# Reading a nanobody interface, mutation by mutation

The target is a phage protein from Muldoonvirus, possibly just one domain of it, and the binder is a 125-residue nanobody.

Target sequence: MEILEGIKLRNKTRAELEVHLKEIHRECAARWVDLKDGNFSSVSYAQYQKLKKYHELVKSVLTHKEHTGQR

Starting nanobody: QVQLQESGGGLVQPGGSLRLSCAASGFPVEFVTIGWFRQAPGKEREFVAASSDFFDLTNYADSVKGRFTISTDNAKNTVYLQMNSLNSGDTAVYYCAAGPPRSGGGVRPDEYDYWGQGTQVTVSS

In silico complex, binder last:
Amino acid sequence: MEILEGIKLRNKTRAELEVHLKEIHRECAARWVDLKDGNFSSVSYAQYQKLKKYHELVKSVLTHKEHTGQR
Amino acid sequence: QVQLQESGGGLVQPGGSLRLSCAASGFPVEFVTIGWFRQAPGKEREFVAASSDFFDLTNYADSVKGRFTISTDNAKNTVYLQMNSLNSGDTAVYYCAAGPPRSGGGVRPDEYDYWGQGTQVTVSS
């Protein structure tokens, strides 16, 4: 999954952002496999933190578009 | 090593309250789904509540909605279940469980990979 900067996210439609949220959810589920093996490495922790911050950014852009009525 | 430990169970009168704790080690609770399940004698485990702090979402069984509240203390790596207005139908062993981060669902026990040992809640006059 490609991580997009805020300006590129703002150019996406609400529908495209909803699809992007689903991609983030799939990536989180994929990272769970590493955790299940009983090893939560510093790499896995960093990946989860990056995904959490990106999810917050995508949600923020989507909420703004919904609040302002943008496509 | 991943571990979950429930505490806070006990004997309470109908209409009373209890707060259960699920202390986790080996992983940050903010990156997983934590579920609460309960099992009365002779019955299957049933879903009570789930929290995915990662997605800022909670889900409650209809039978507990409005009476039970799930919350998280990330600094203590602990998830709580506040149980109010308890009745005899709430008598059970309560389990916390951990599974993949989800934006919804979490109602089935087979969605969870780690389980605590359980804490007994008994509601009787």
């Amino acid at each position: 999954m490609e991580i997009l900067e805020g300006i590129k996210l703002r150019n996406k439609t609400r529908a495209e952002l909803e699809v992007h949220l689903k991609e983030i959810h799939r990536e989180c589920a994929a990272r769970w496999v590493d955790l299940k093996d009983g090893n939560f490495s510093s790499v896995s922790y960093a990946q989860y933190q990056k995904l959490k911050k990106y999810h917050e950014l995508v949600k923020s852009v989507l909420t703004h578009k919904e609040h302002t009525g943008q496509r | 090593q991943v571990q979950l430990q429930e505490s806070g169970g006990g004997l309470v009168q109908p209409g009373g309250s209890l707060r259960l704790s699920c202390a986790a080690s080996g992983f940050p609770v903010e990156f997983v789904t934590i579920g609460w399940f309960r099992q009365a004698p002779g019955k299957e485990r049933e879903f009570v509540a789930a929290s995915s702090d990662f997605f800022d979402l909670t889900n409650y069984a209809d039978s507990v909605k409005g009476r039970f509240t799930i919350s998280t203390d990330n600094a203590k790596n602990t998830v709580y279940l506040q149980m109010n207005s308890l009745n005899s139908g709430d008598t059970a062993v309560y389990y916390c469980a951990a599974g993949p981060p989800r934006s919804g669902g979490g109602v089935r026990p087979d969605e969870y990979d780690y389980w605590g040992q359980g804490t007994q809640v008994t509601v009787s006059s």

All structures and binding effects here are computed, not measured. The starting design has no reliably modelled position on the target. Mutations always refer to the nanobody, whose binding loops are CDR1, CDR2 and CDR3, and numbering runs sequentially along each chain rather than by an antibody scheme.

## Variant 1: E30D, F55G and S103G

What happens when each loop gets a smaller residue?

Result: The variant ranks higher than the start and becomes the best design so far. A defined pose appears, with the binder's D30 hydrogen-bonding to and resting against target Y48 and forming a salt bridge with target K52. Neither new glycine makes a lasting contact, and no single mutation can be credited.

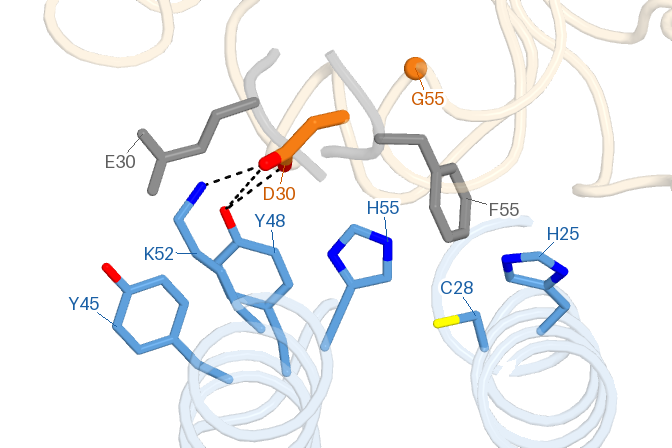
E30D and F55G near target Y48, K52 and H55, with old side chains gray, new ones orange and target residues blue. Each close-up shows one of several predicted models, with close polar atoms joined by dashes; the text follows the consensus of the predictions, so the two can differ.

## Variant 2: V32R and G99W

How do arginine in CDR1 and tryptophan in CDR3 fare?

Result: Predicted binding is far weaker. The binder's V32 lay against target W32, which G99 also grazed; now no reliable pose remains. Two large side chains may crowd that ring.

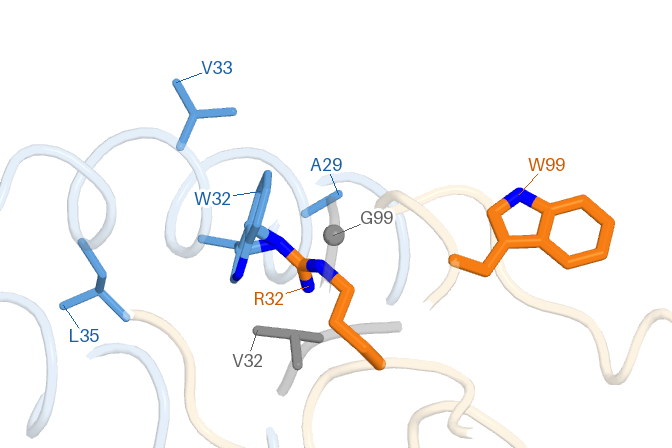
V32R and G99W beside target A29, W32 and L35.

## Variant 3: P28F, D30K and P100D

What follows from replacing two prolines and reversing a charge?

Result: The variant ranks lower, and its placement becomes uncertain. The binder's P28 had contacted target F40, Y45 and Y48, and P100 target W32. Losing these rigid rings could hurt, as could putting lysine where D30 paired with the positively charged target K52.

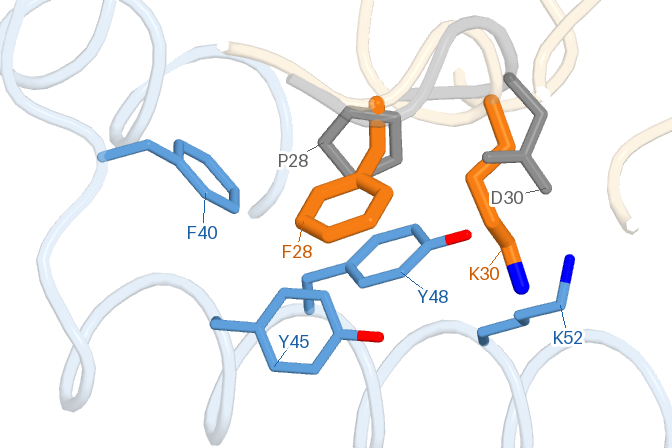
P28F and D30K overlaid on the earlier pose, with target F40, Y45, Y48 and K52.

## Variant 4: F31W and G99M

What do a larger ring in CDR1 and a methionine in CDR3 bring?

Result: The ranking is essentially unchanged, and variant 1 stays the best design so far. The binder's W31 keeps phenylalanine's contacts with target C28, R31, F40 and Y48, adds Q47 and L51, and hydrogen-bonds to the C28 backbone. M99, like glycine, only brushes target W32. Meanwhile binder V2 leaves target L35 and P101 leaves target W32, perhaps offsetting the gains.

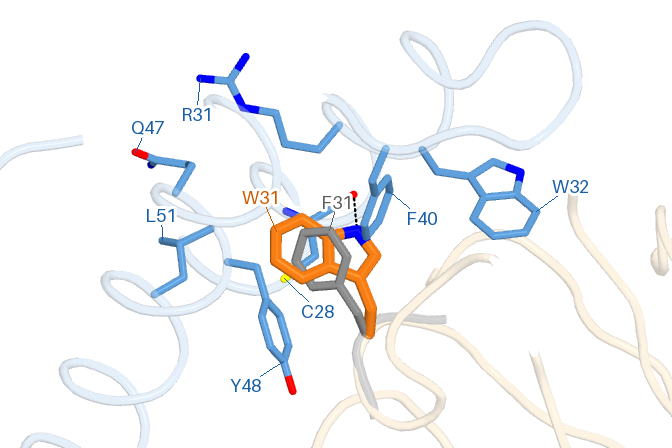
F31W among target C28, R31, F40, Q47, Y48 and L51.

## Variant 5: G26R and P28I

How does CDR1 respond to exchanging a glycine and a proline?

Result: Predicted affinity falls, and the model cannot settle on a pose. The binder's G26 had skimmed target L35 and F40, while P28 sat against target F40, Y45 and Y48. Glycine and proline both have unusual backbone preferences, so the loop's shape may have changed.

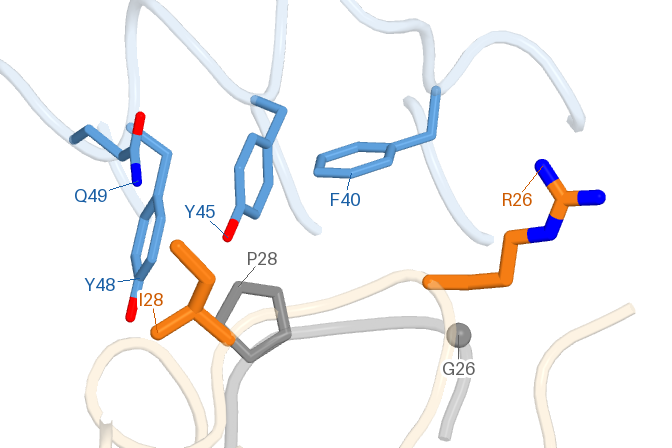
P28I and G26R near target F40, Y45, Y48 and Q49.

## Variant 6: V32P

What does proline do in place of this CDR1 valine?

Result: Predicted binding is far stronger, making this the best design so far. The binder's P32 meets target W32 just as valine did, but neighboring F31 gains target W32 and L35. Binder D53, D56 and P101 lose contacts with target H25, H55 and A29, respectively. Proline restricts the backbone and may hold CDR1 in a shape that seats F31 better.

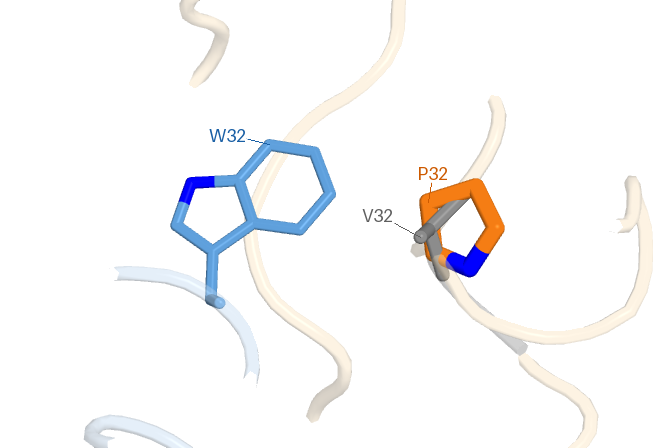
V32P beside target W32, with the old binder overlaid on the new pose.

## Variant 7: F54L and G104D

What comes of leucine in CDR2 and aspartate in CDR3?

Result: The predicted effect is positive, and both mutations are carried forward. The binder's L54 keeps phenylalanine's contacts with target C28, K52 and H55 but gives up H25 and Y48. Binder position 104 has no persistent partner before or after. The contacts do not explain the gain or show which mutation supplies it.

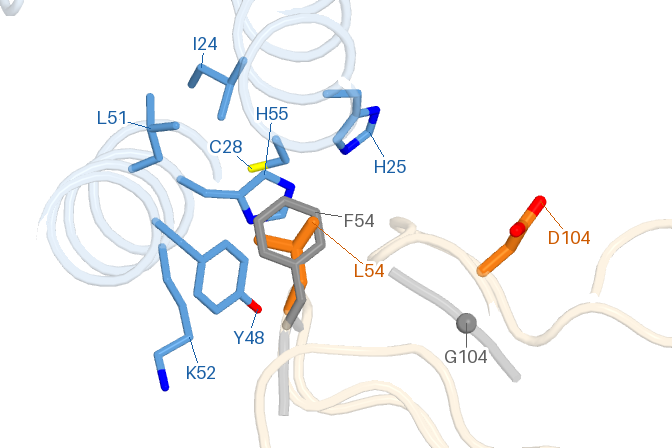
F54L and G104D, with target H25, C28, Y48, K52 and H55.

## Variant 8: F27L, A98V and G99D

How does a smaller CDR1 side chain combine with two larger ones in CDR3?

Result: The variant ranks far lower, with no dependable pose. The binder's F27 had leaned on target L35, and A98 and G99 lightly touched target W32. Extra bulk and charge beside that tryptophan may be costly, as may losing the F27 ring.

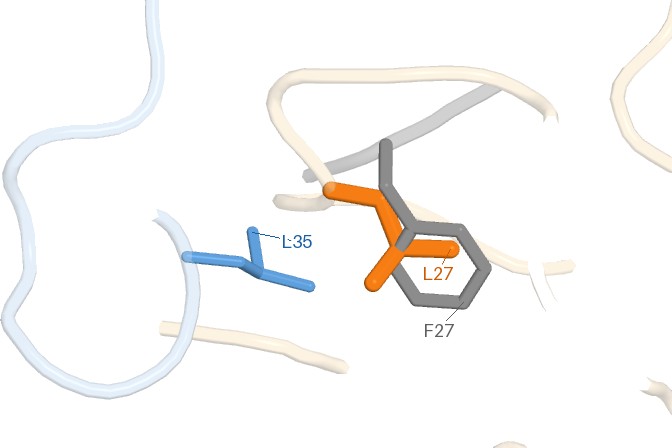
F27L overlaid on the earlier pose, beside target L35.

## Variant 9: D30S and R102Y

What happens when CDR1 and CDR3 each give up a charge?

Result: Predicted binding is weaker. By now the binder's D30 hydrogen-bonds to target Y45, and serine keeps that bond. Y102 reaches target A29, whereas arginine had no regular partner. These contacts leave the decline unexplained.

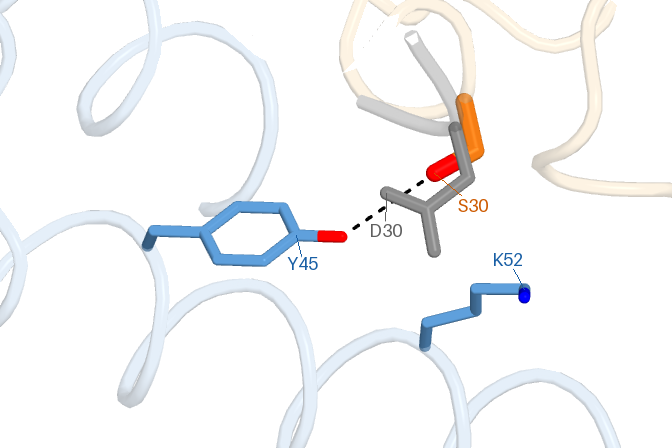
D30S near target Y45 and K52.

## Variant 10: G55L

What does a hydrophobic side chain do at this CDR2 glycine?

Result: Predicted affinity falls sharply. The binder's G55 only grazed target H55. Leucine contacts target H25, but binder F31 loses target L35, suggesting that accommodating a side chain here disturbs the fit elsewhere.

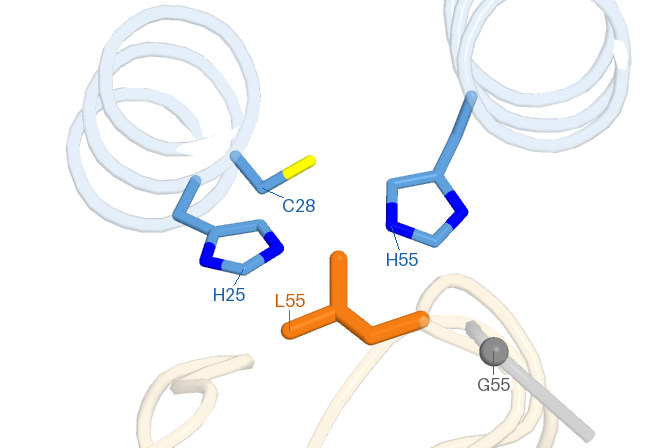
G55L near target H25, C28 and H55.

## Variant 11: G55E, A98N and R102Y

How does glutamate fare there, alongside asparagine and tyrosine in CDR3?

Result: The predicted effect is strongly negative. The binder's E55 forms a salt bridge and a backbone hydrogen bond with target K59, N98 presses closer to target W32 than alanine did, and Y102 brushes target H25. Binder D53 gains packing with target K52, while P101 trades target Y48 for A29. The new contacts do not explain the drop, though losing G55 is again a suspect.

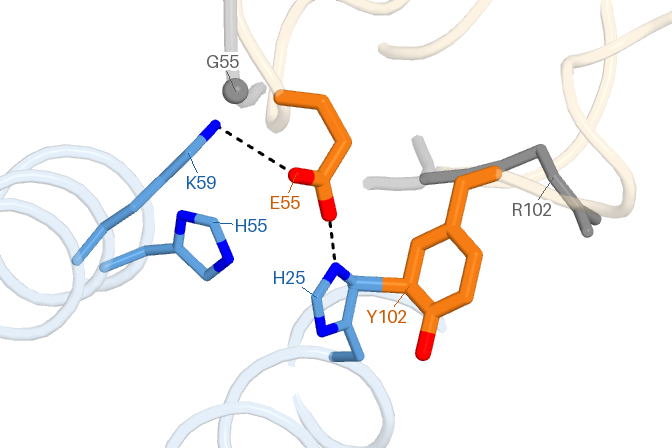
G55E and R102Y, with target H25, H55 and K59.

## Variant 12: D53S

What changes when this CDR2 aspartate becomes serine?

Result: Predicted affinity holds about level, and D53 is kept. The binder swaps a salt bridge with target K52 for a hydrogen bond to target Y48. Either polar interaction seems to serve.

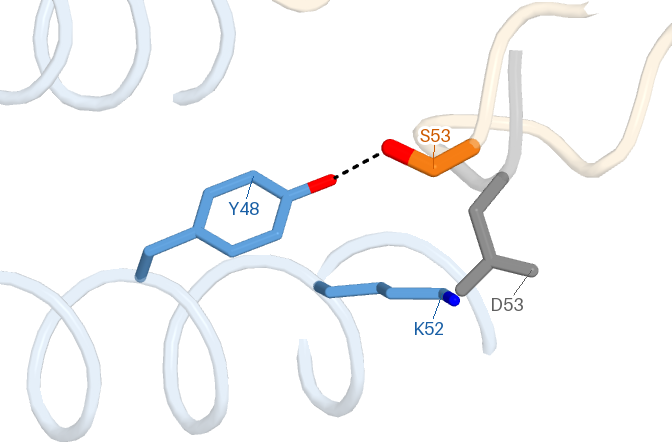
D53S near target Y48 and K52.

## Variant 13: F31Y

What difference does one hydroxyl group make in CDR1?

Result: The variant ranks higher and becomes the best design so far. The binder's Y31 keeps target W32, L35, F40 and Y48, adds Y45, and replaces packing against target R31 with a hydrogen bond to its backbone. Tyrosine plausibly suits this site by offering both a ring and a polar group.

CDR3 adjusts too: binder P100 and P101 gain target A29, and Y114 bonds to the target's L35 backbone. Binder V2 loses target L35, while D113 loses its salt bridge with target K36 and Y114 its contact there.

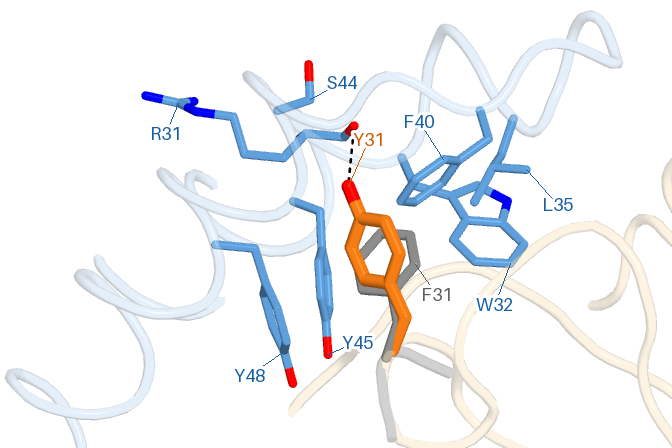
F31Y among target R31, W32, L35, F40, Y45 and Y48.

## Variant 14: F27I and P28S

How do isoleucine and serine compare with two adjacent CDR1 rings?

Result: Predicted binding is much weaker. The binder's I27 keeps target L35 and adds W32, but S28 scarcely reaches target Y45, where proline covered both Y45 and F40. Binder Y114 also loses its packing with target L35 and its bond to the target's G38 backbone. The damage appears to spread beyond CDR1.

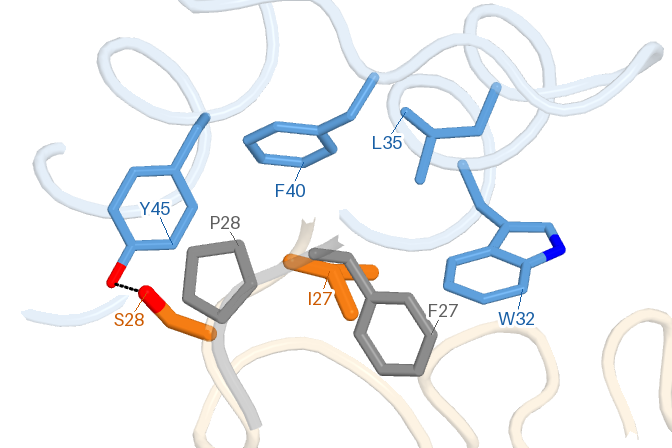
F27I and P28S near target W32, L35, F40 and Y45.

## Variant 15: Y31E

What happens with glutamate in place of this CDR1 tyrosine?

Result: Predicted affinity drops steeply, and the pose is no longer reliable. The binder's Y31 had bonded to the target's R31 backbone and nestled among target W32, L35, F40, Y45 and Y48. Glutamate probably cannot fill this largely nonpolar site, and burying its charge would be costly.

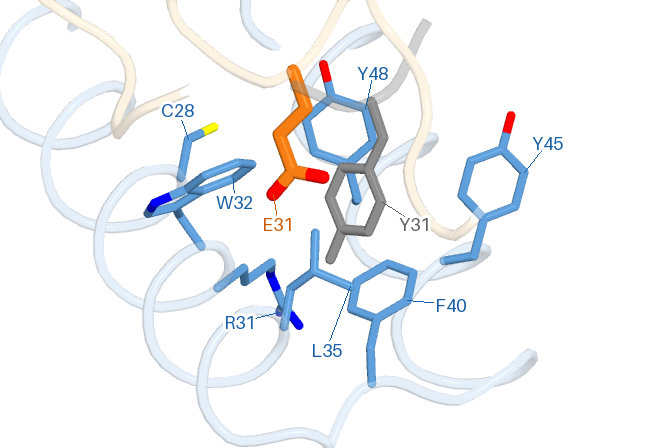
Y31E among target R31, W32, L35, F40, Y45 and Y48.

## Variant 16: F27V, L54H and Y114Q

What follows from changing one contacting residue in each loop?

Result: The variant ranks far lower. Binder position 27 moves from target L35 to W32. H54 only skims target Y48, K52 and H55, where leucine lay against H25, C28, K52 and H55. Q114 brushes target K36 and D37, giving up tyrosine's packing with target W32 and L35 and its bonds to the L35 and G38 backbone.

Binder V2 and P28 gain contacts, but D30 and Y31 lose their hydrogen bonds. Together, the mutations seem to loosen all three loops.

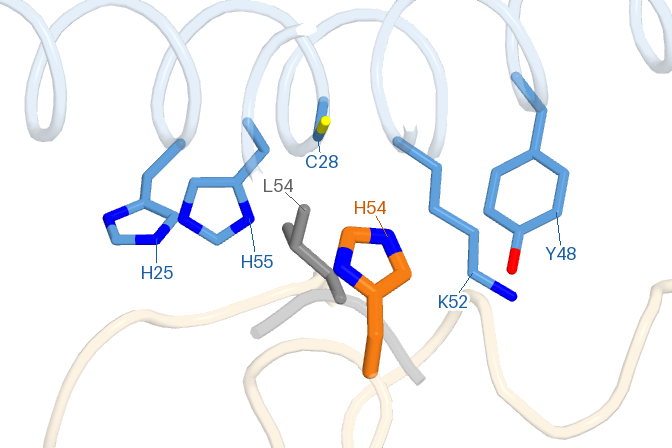
L54H near target H25, C28, Y48, K52 and H55.

## Variant 17: D30W, Y31F and P101Y

How do three aromatic substitutions across CDR1 and CDR3 fare?

Result: The predicted effect is heavily negative, leaving no clear pose. The binder's D30 had bonded to target Y45, Y31 to the target's R31 backbone, and P101 fitted against target C28, A29, W32 and Y48. Earlier designs held a pose with F31, so the bulky W30 and Y101 are likelier causes.

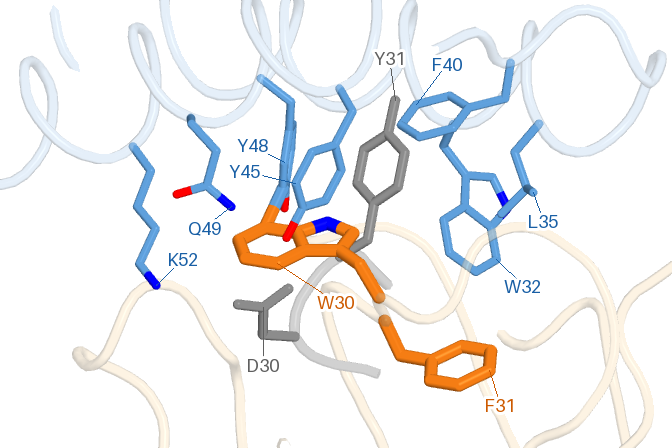
Y31F and D30W near target W32, F40, Y45, Y48 and K52.

## Variant 18: F27Y, P28N and L54W

What do tyrosine and asparagine in CDR1 do together with tryptophan in CDR2?

Result: Predicted binding weakens greatly, and the nanobody cannot be placed with confidence. Its F27 had contacted target L35, P28 target F40 and Y45, and L54 target H25, C28, K52 and H55. Losing proline may reshape CDR1, or tryptophan may overfill leucine's site.

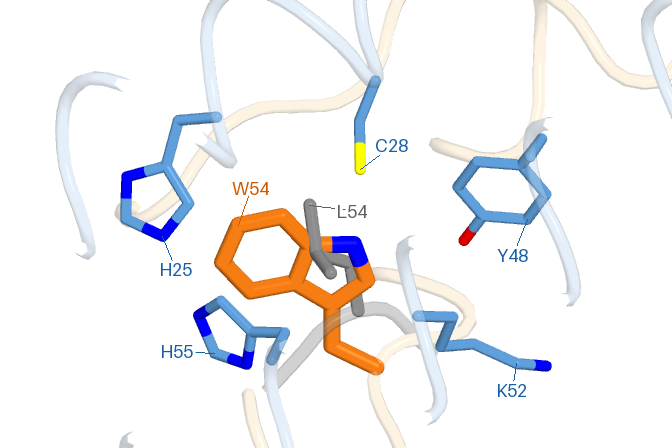
L54W overlaid on the earlier pose, with target H25, C28, Y48, K52 and H55.

## The final design

Variant 13 is the best overall, carrying E30D, F31Y, V32P, F54L, F55G, S103G and G104D. It ranks far higher than the start, and its interface is predicted with confidence.

Final nanobody: QVQLQESGGGLVQPGGSLRLSCAASGFPVDYPTIGWFRQAPGKEREFVAASSDLGDLTNYADSVKGRFTISTDNAKNTVYLQMNSLNSGDTAVYYCAAGPPRGDGGVRPDEYDYWGQGTQVTVSS

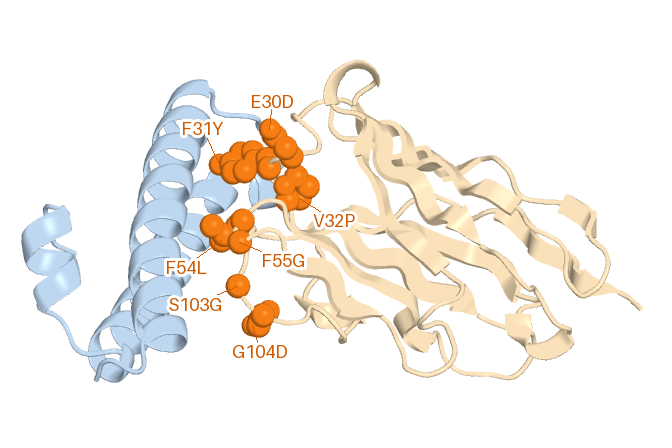
The final complex, with the target pale blue, the binder pale orange and side chains that differ from the start as orange spheres.

## What this target wants

The predictions favor rings against the target's mostly helical patch of W32, L35, F40, Y45 and Y48. Single mutations give the clearest evidence: tyrosine at binder position 31 for packing and a backbone hydrogen bond, proline at 32, and glycine rather than leucine at 55.

Around these, the favored binder keeps F27 against target L35, P28 against target F40 and Y45, P100 and P101 against target A29 and W32, and Y114 against target W32 and L35. Its L54 covers target H25, C28, K52 and H55. These positions changed only in combinations, so their individual importance is less certain. Among the binder's polar contacts, D30 bonds to target Y45, D113 bonds to target W32, and position 53 accepts aspartate or serine.

The predictions argue against glutamate at binder position 31 and, more tentatively, against replacing the interface prolines or putting large or charged residues at 32 and 99, although methionine at 99 is tolerated in one variant. Extra contacts alone do not raise predicted affinity, so judge each mutation by how the whole interface sits afterward.